# Side-chain replacements in an antibody Fv against a DUF2190 family protein

The target is a DUF2190 family protein: MAKFVYETDRINYVATADVKAGDIVEAGALHGVAVTDIKKDEMGALKVTGVFKVDANKSDTYAVGDAVNFASGKAAKTGGKPLGIAVEPKTATQDTVTVMLKN

The starting Fv, numbered sequentially along each chain, is: VH: QVQLVQSGAEVKKPGSSVKVSCKASGYTFTDSAINWVRQAPGQGLEYLGIILIEYDYTNYNEKFKGRVTITADKSTSTAYMELSSLRSEDTAVYYCARQLLTSGSSESAMDVWGQGTMVTVSS VL: DVVMTQSPLSLPVTLGQPASISCRSSQSFADKNAEAFFYWFQQRPGQSPRRLIYQVSNRDSGVPDRFSGSGSGTDFTLKISRVEAEDVGVYYCMQVLQMPFTFGQGTKLEIK

A model of the two together, with the target as the first chain:
């Protein structure tokens, strides 16, 4: 049985190290984007839905619909954990990939 | 065989809306995106936007943002494009075109096109 | 937006002679992986566009081998080695490097 609590695009997160606003954080099985700076051991909010420009290796390319993983602070073509899907093309002239989070 | 079949021609008055359908067959609809492209009489091709069917995610050409809505019905394998606040400049043939979103899918952009739907906007 | 500029816009050709259509992009297809994002289309009179060449140089199924595509960087070319009557129509290049996807203005191929 499940009971509705509230509708949200954010979760609370207690940081295990300092986090900067805009950082992608792995929170259990989820990836979230920090809304604000969060000091170690303090609570902040992560956005767990939405479309974001994510730092990527310049040489990686993505077509619309390609899976995007996350590893070592960047979007990754291989390895890491699933982050979402590319919703715009990315070529080697770009430093970011536009990703819809899929949690 | 893979096919995209569009709804019939429409005549509309300025200020009204039109909704064009695009029914897919011969493949798994949710494995694809559907692009919408228009062509005014005697003119070139102009991109309107895309829907990624599985994800229900849309991206619109900013030129048409606010007037174009692209949707899909997975149960009928049909995509729709609705254009509101019609003007005479919107008189065009409207096309849907498939893109497969499977592994290696960059080679599949707009590989199958619908037959086109003429939309005429006149007072 | 990425601007795709075709030349010529009108191309009258004698049957059996070669034809060449250029497409220039305002943004470089910087490397071989980016070339996956360049396409050619053919639109015969009264018909829907048909994909002709994908990824710069690969012919779609059913496209005669008299059609060939080439190019890199910002400059791309579609060639027809021997024009036939069925080749009459308008030819468009397209980029999918970034949204919105954009087409060249079209090159109308006619038989003189």
């Amino acid at each position: 049985m499940a009971k509705f609590v509230y509708e949200t695009d954010r979760i609370n997160y207690v940081a295990t190290a300092d986090v900067k606003a805009g950082d992608i954080v792995e929170a259990g099985a989820l990836h979230g984007v920090a809304v604000t700076d969060i000091k170690k051991d303090e609570m902040g909010a992560l956005k767990v839905t939405g479309v974001f420009k994510v730092d990527a290796n310049k040489s990686d390319t993505y077509a619309v619909g390609d899976a995007v993983n996350f590893a070592s602070g960047k979007a990754a073509k291989t390895g890491g954990k699933p982050l979402g899907i590319a919703v715009e093309p990315k070529t080697a002239t770009q430093d970011t990939v536009t990703v819809m989070l899929k949690n | 065989q893979v096919q995209l079949v569009q709804s019939g021609a429409e005549v509309k008055k300025p200020g009204s809306s039109v909704k064009v359908s695009c029914k897919a067959s011969g493949y798994t609809f949710t494995d694809s995106a559907i692009n919408w492209v228009r062509q005014a009489p005697g003119q070139g091709l102009e991109y309107l936007g895309i829907i990624l069917i599985e994800y229900d995610y849309t991206n619109y050409n900013e030129k048409f943002k606010g007037r174009v809505t692209i949707t899909a019905d997975k149960s009928t394998s049909t995509a729709y494009m609705e254009l509101s606040s019609l003007r005479s400049e919107d008189t065009a043939v409207y096309y849907c075109a498939r893109q497969l979103l499977t592994s290696g899918s960059s080679e599949s952009a707009m590989d199958v096109w619908g037959q086109g739907t003429m939309v005429t906007v006149s007072s | 937006d990425v601007v795709m500029t075709q030349s010529p816009l009108s191309l009258p050709v004698t049957l059996g002679q070669p034809a060449s259509i250029s497409c220039r992009s305002s943004q470089s297809f910087a490397d071989k992986n980016a070339e996956a994002f360049f396409y050619w289309f053919q639109q015969r009179p009264g018909q829907s566009p048909r994909r002709l060449i994908y990824q710069v140089s690969n012919r779609d199924s059913g496209v005669p081998d008299r059609f060939s595509g080439s190019g890199s960087g910002t400059d791309f070319t579609l060639k027809i080695s021997r024009v036939e009557a069925e080749d009459v129509g308008v030819y468009y290049c397209m980029q999918v490097l970034q949204m919105p996807f954009t087409f060249g203005q079209g090159t109308k191929l006619e038989i003189k």

Every structure and binding effect described here is predicted by computation rather than measured.

## The CDR-H2 tyrosines

The first mutant combines H:Y57M and L:F37I (H: and L: mark the binder's heavy and light chains; target residues have no prefix). H:Y57 rests against V51, V87 and M100, and L:F37 against P89 and T91. Introducing the pair gives a large decline in predicted binding. No reliable complex emerges, but smaller aliphatic side chains plausibly cover these surfaces less well than aromatic rings.

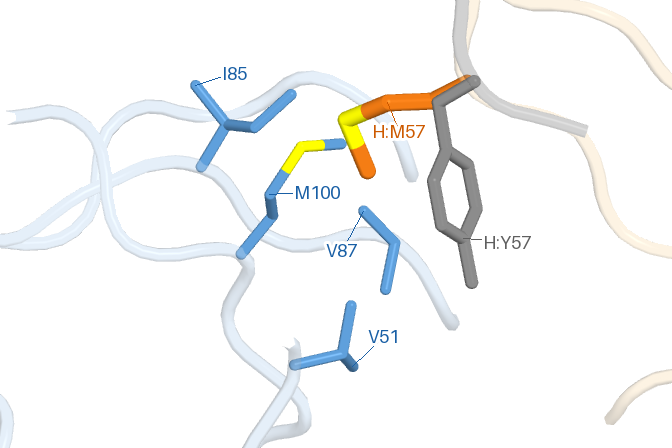
H:Y57M is overlaid on the parent pose beside V51, I85, V87 and M100, with the old side chain gray, the new orange and the target blue. Throughout, dashed lines are the polar contacts of just the one model drawn; a bond that most other predictions lack is treated as absent in the text.

H:Y55N and L:A34L replace a ring lying against I85, M100 and K102 and an alanine grazing T91. Predicted affinity is compromised relative to the parent sequence, still the starting design. The binding geometry is uncertain, though a short, polar asparagine probably suits this largely nonpolar patch poorly.

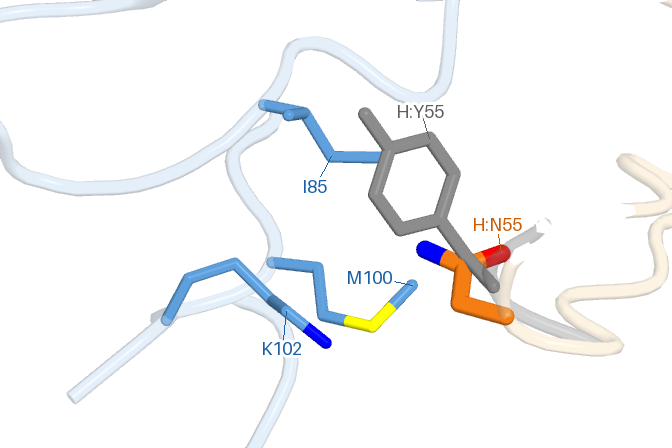
H:Y55N is overlaid on the parent pose beside I85, M100 and K102.

The next mutant joins H:Y57F, at the contact with V51, V87 and M100, to H:Q99R and H:L101G. H:Q99 only brushes V64, whereas H:L101 packs against it. With these replacements, the binder likely ranks far below the parent sequence. It cannot be placed with confidence, and the lost hydroxyl, added charge and missing leucine side chain are all possible causes.

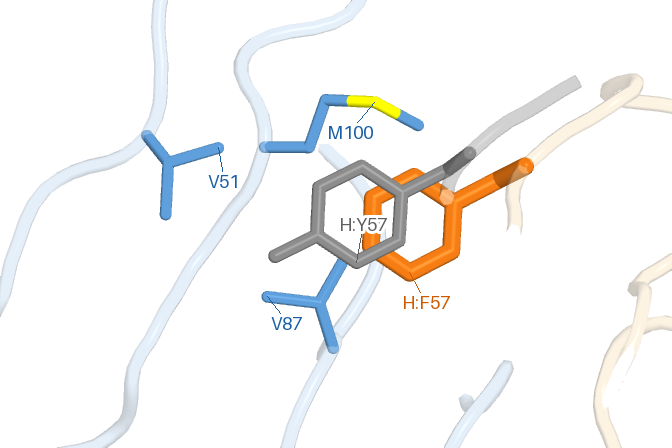
H:Y57F is shown with V51, V87 and M100.

## CDR-H3 and the surrounding loops

H:T102G and L:A34D replace a threonine with no persistent target contact and the alanine near T91. This binder is predicted to outbind the parent sequence and takes its place. H:G102 forms a backbone-to-backbone hydrogen bond with G65, while L:D34 packs against T91 and hydrogen-bonds to the A92 backbone. Further bonds link H:Q99 to the V64 backbone and the backbones of H:G104 and H:S105 to D66, although L:F37 loses its packing with T91, and L:F101 with P89. Glycine may let CDR-H3 bend closer to the target, and aspartate supplies an acceptor that alanine lacks, but their contributions cannot be separated.

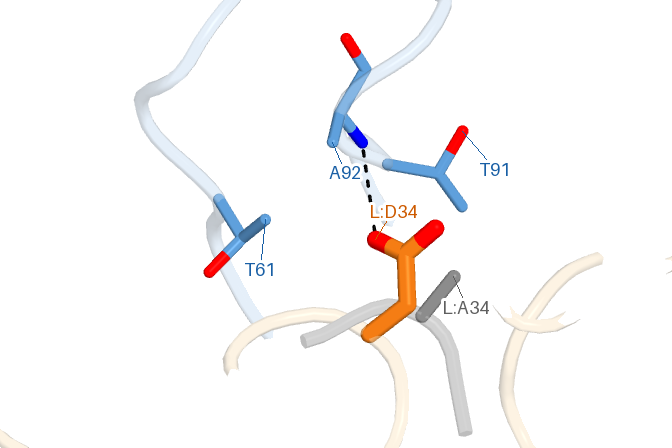
L:A34D is shown with T61, T91 and A92.

H:L52P and L:L97I exchange leucines that contact V64 and T91, respectively. The pair appears, in prediction, to impair binding severely. No dependable pose results; proline may distort the CDR-H2 backbone, and β-branched isoleucine may fit differently against T91.

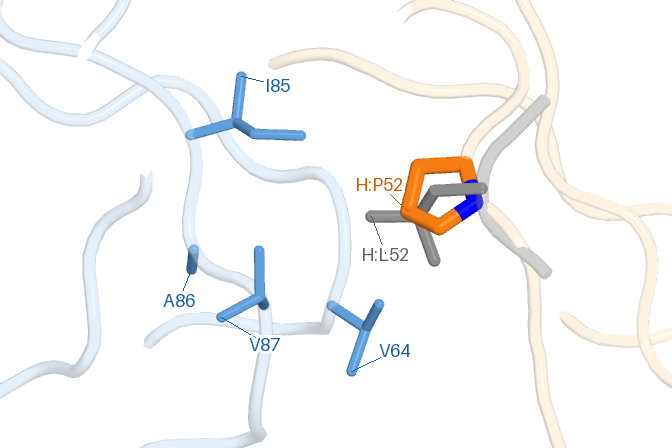
H:L52P is shown with V64, I85, A86 and V87.

H:Y55N returns alongside H:S103T, replacing the ring on I85, M100 and K102 and a serine that skims D66. The computed effect on binding, judged against the parent sequence, is a large reduction. The complex is again unresolved. Suspicion falls on the loss of the ring, common to both H:Y55N mutants, although neither isolates it.

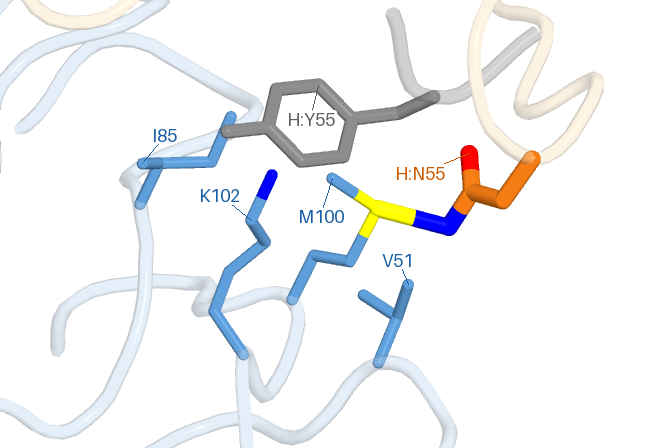
H:Y55N is shown with V51, I85, M100 and K102.

H:S103P and H:S105G alter that same lightly engaged serine and another that hydrogen-bonds to the G65 backbone and to D66. Introducing them brings a decline in predicted binding. Neither new residue keeps a steady contact, and H:Q99, H:G102 and H:G104 lose their bonds to V64–D66. H:L52 gains packing with V87, and H:Y57 and H:N59 bond to E88, apparently without compensating. Proline's rigidity and the missing H:S105 hydroxyl could each unseat the loop.

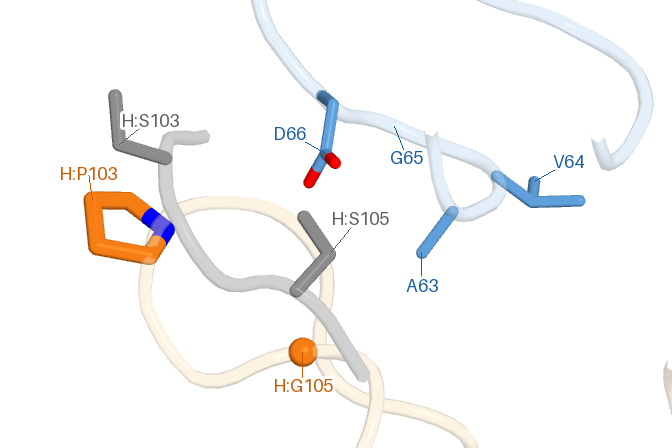
H:S105G and H:S103P are shown with A63, V64, G65 and D66.

H:L101N, H:G102S and H:G104S change a leucine now resting on G65 and the glycines whose backbones bond to G65 and D66. Modelled affinity falls into the compromised class. None of the new residues engages the target steadily, and H:S105 loses its bonds to D66. The loop may need the leucine's packing, backbone angles that glycine adopts easily, or both.

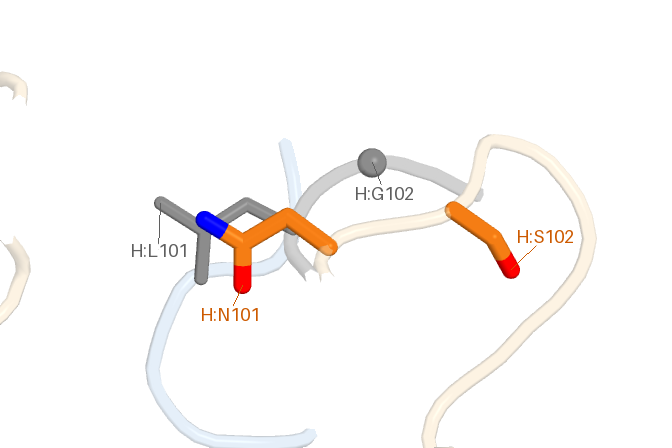
H:G102S and H:L101N are shown with the parent overlaid on the mutant pose and no target residue within drawing range.

H:G102F and L:F37G replace the glycine bonded to G65 and a ring that now lies across T61, Y62 and A63. With them, the binder is expected to rank far below the parent sequence. No trustworthy arrangement is found, but added bulk could obstruct the approach to G65, while removing the light-chain ring could leave a gap.

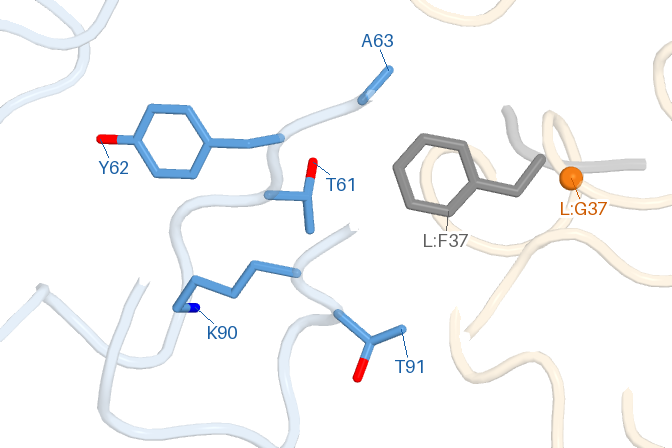
L:F37G is shown with T61, Y62, A63, K90 and T91.

H:G102N and L:F37E revisit those contacts, together with H:Y55W at the patch of I85, M100 and K102. This binder is predicted to underperform the parent sequence by a wide margin. Its placement is uncertain, so explanations are tentative: tryptophan may be oversized, asparagine may restrict the loop, and glutamate puts charge where a nonpolar ring sat.

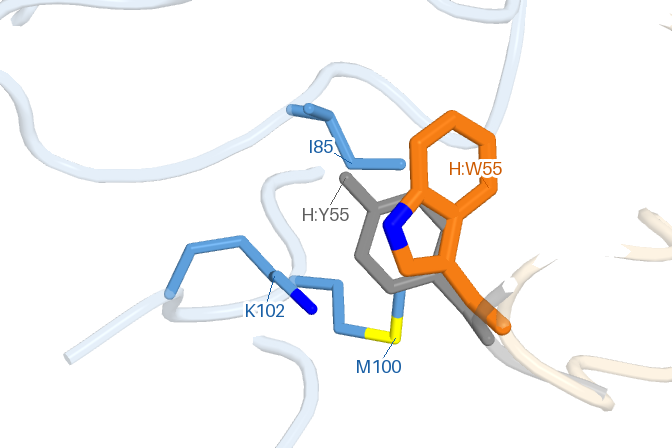
H:Y55W is shown with I85, M100 and K102.

## CDR-L3 and CDR-L1

L:M99L and L:F101Y replace a methionine packed against P89 and a phenylalanine at the fringe of V64 and P89. The pair appears to improve modelled binding, and both enter the parent sequence. The new residues keep the same contacts, while L:D34 gains packing with A92. Leucine may present a less flexible surface to P89, but the contacts explain little of the gain.

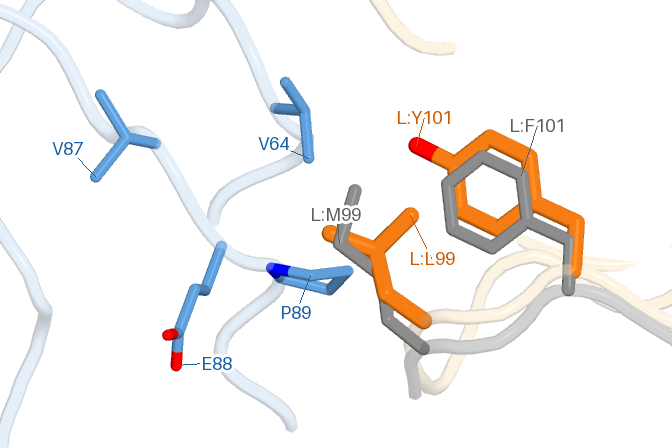
L:M99L and L:F101Y are shown with V64, V87, E88 and P89.

H:Y55V, L:A30T and L:L97F alter the ring on I85, M100 and K102, an alanine brushing A92 and T93, and the leucine on T91. Their effect on predicted binding is a large reduction. H:V55 retains I85 and M100 but misses K102, L:T30 makes no lasting contact, and L:F97 stays on T91. H:Y57 gains packing with V51 and L:D31 with A92, yet H:S105 loses its bond to G65 and its backbone bond to D66, and L:N33 its bond to S59. Valine's shorter reach and the weakened polar network may both contribute.

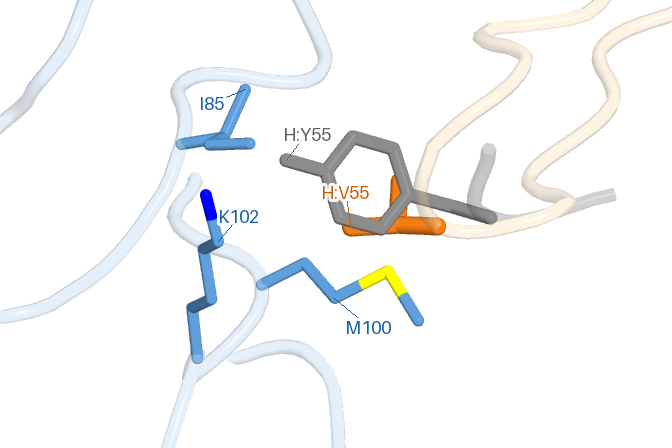
H:Y55V is shown with I85, M100 and K102.

H:M110F, L:E35L and L:V96T involve peripheral residues: only L:V96 reaches the target, glancing off P89. Introducing them yields an improvement in predicted binding, and all three join the parent sequence. Their own contacts are unchanged, but L:D31 now packs against A92 and L:F37 against K90. Direct contacts do not explain the result, which may reflect better support for the loops.

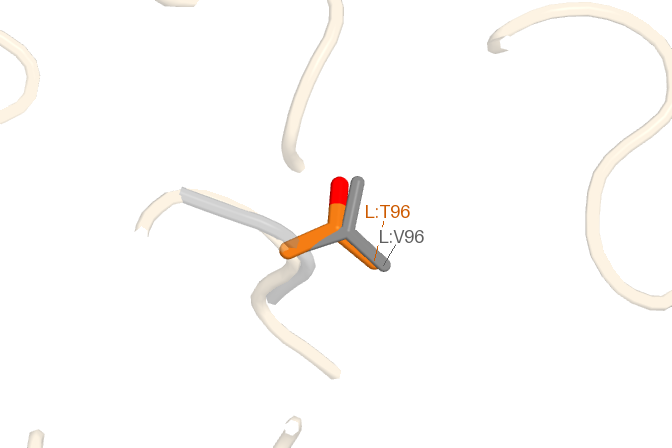
L:V96T is shown with no target residue within drawing range.

H:I50P and L:L99Y replace an isoleucine in marginal contact with V64 and the leucine on P89. Computed affinity is heavily compromised. L:Y99 packs against E88 and P89 and bonds to the V87 backbone, and H:L52 and H:Y57 also gain contacts. However, H:P50 is disengaged, and the hydrogen bonds from H:Q99 to V64 and from H:S105 to D66 disappear. Proline may disturb the structure supporting the loops, or the bulkier tyrosine may shift the binder.

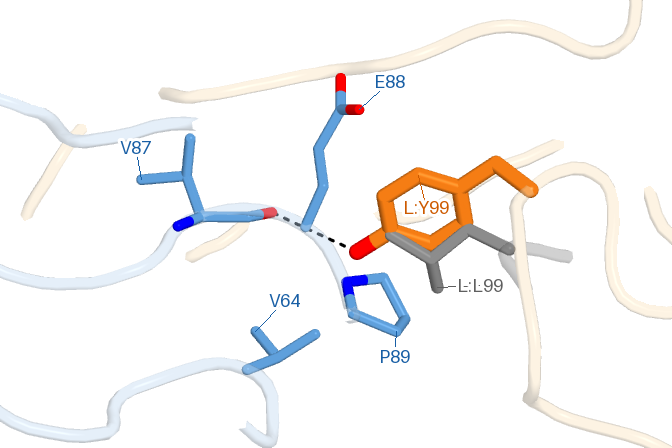
L:L99Y is shown with V64, V87, E88 and P89.

Another mutant combines H:S103K, L:D31F and L:N33L. H:S103 skims D66, L:D31 meets A92, and L:N33 rests on T61 while hydrogen-bonding to the S59 backbone. With these replacements, the binder is expected to rank below the parent sequence. H:K103 still only grazes D66, L:F31 covers A92 and T93, and L:L33 keeps T61 but loses the S59 bond. The extra nonpolar contact may not repay that loss.

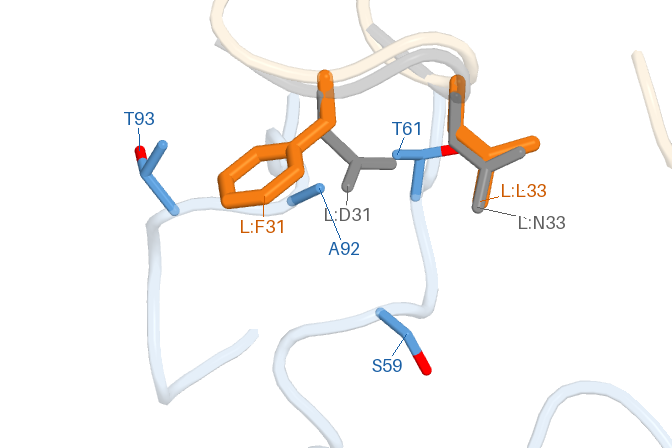
L:N33L and L:D31F are shown with S59, T61, A92 and T93.

## The interface as a whole

The best design carries H:T102G, H:M110F, L:A34D, L:E35L, L:V96T, L:M99L and L:F101Y. It is predicted to bind far better than the starting Fv, with moderate confidence in the modelled interface.

Its sequence is: VH: QVQLVQSGAEVKKPGSSVKVSCKASGYTFTDSAINWVRQAPGQGLEYLGIILIEYDYTNYNEKFKGRVTITADKSTSTAYMELSSLRSEDTAVYYCARQLLGSGSSESAFDVWGQGTMVTVSS VL: DVVMTQSPLSLPVTLGQPASISCRSSQSFADKNDLAFFYWFQQRPGQSPRRLIYQVSNRDSGVPDRFSGSGSGTDFTLKISRVEAEDVGVYYCMQTLQLPYTFGQGTKLEIK

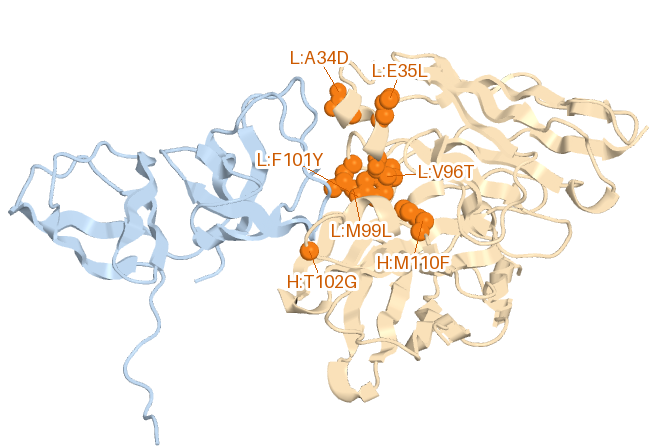
The final complex is shown with the target pale blue, the binder pale orange and side chains that differ from the start as orange spheres.

Because every mutant combines replacements, preferences at single positions remain inferences. The predictions favor tyrosines at H:55 and H:57 over the patch formed by I85, V87, M100 and K102, with H:L52 against V64. Along V64–D66, they favor a closely fitting CDR-H3, with leucine at H:101, glycines at H:102 and H:104, and hydrogen-bonding side chains at H:Q99 and H:S105.

In the light chain, they favor an aromatic L:F37 spanning T61–A63 and K90–T91, leucines at L:97 and L:99 against T91 and P89, and short polar residues, L:N33 and L:D34, bonded to the backbone at S59 and A92. They disfavor combinations that remove the aromatic rings, put proline in CDR-H2 or CDR-H3, enlarge the CDR-H3 glycines, or trade hydrogen bonds to V64–D66 for contacts elsewhere.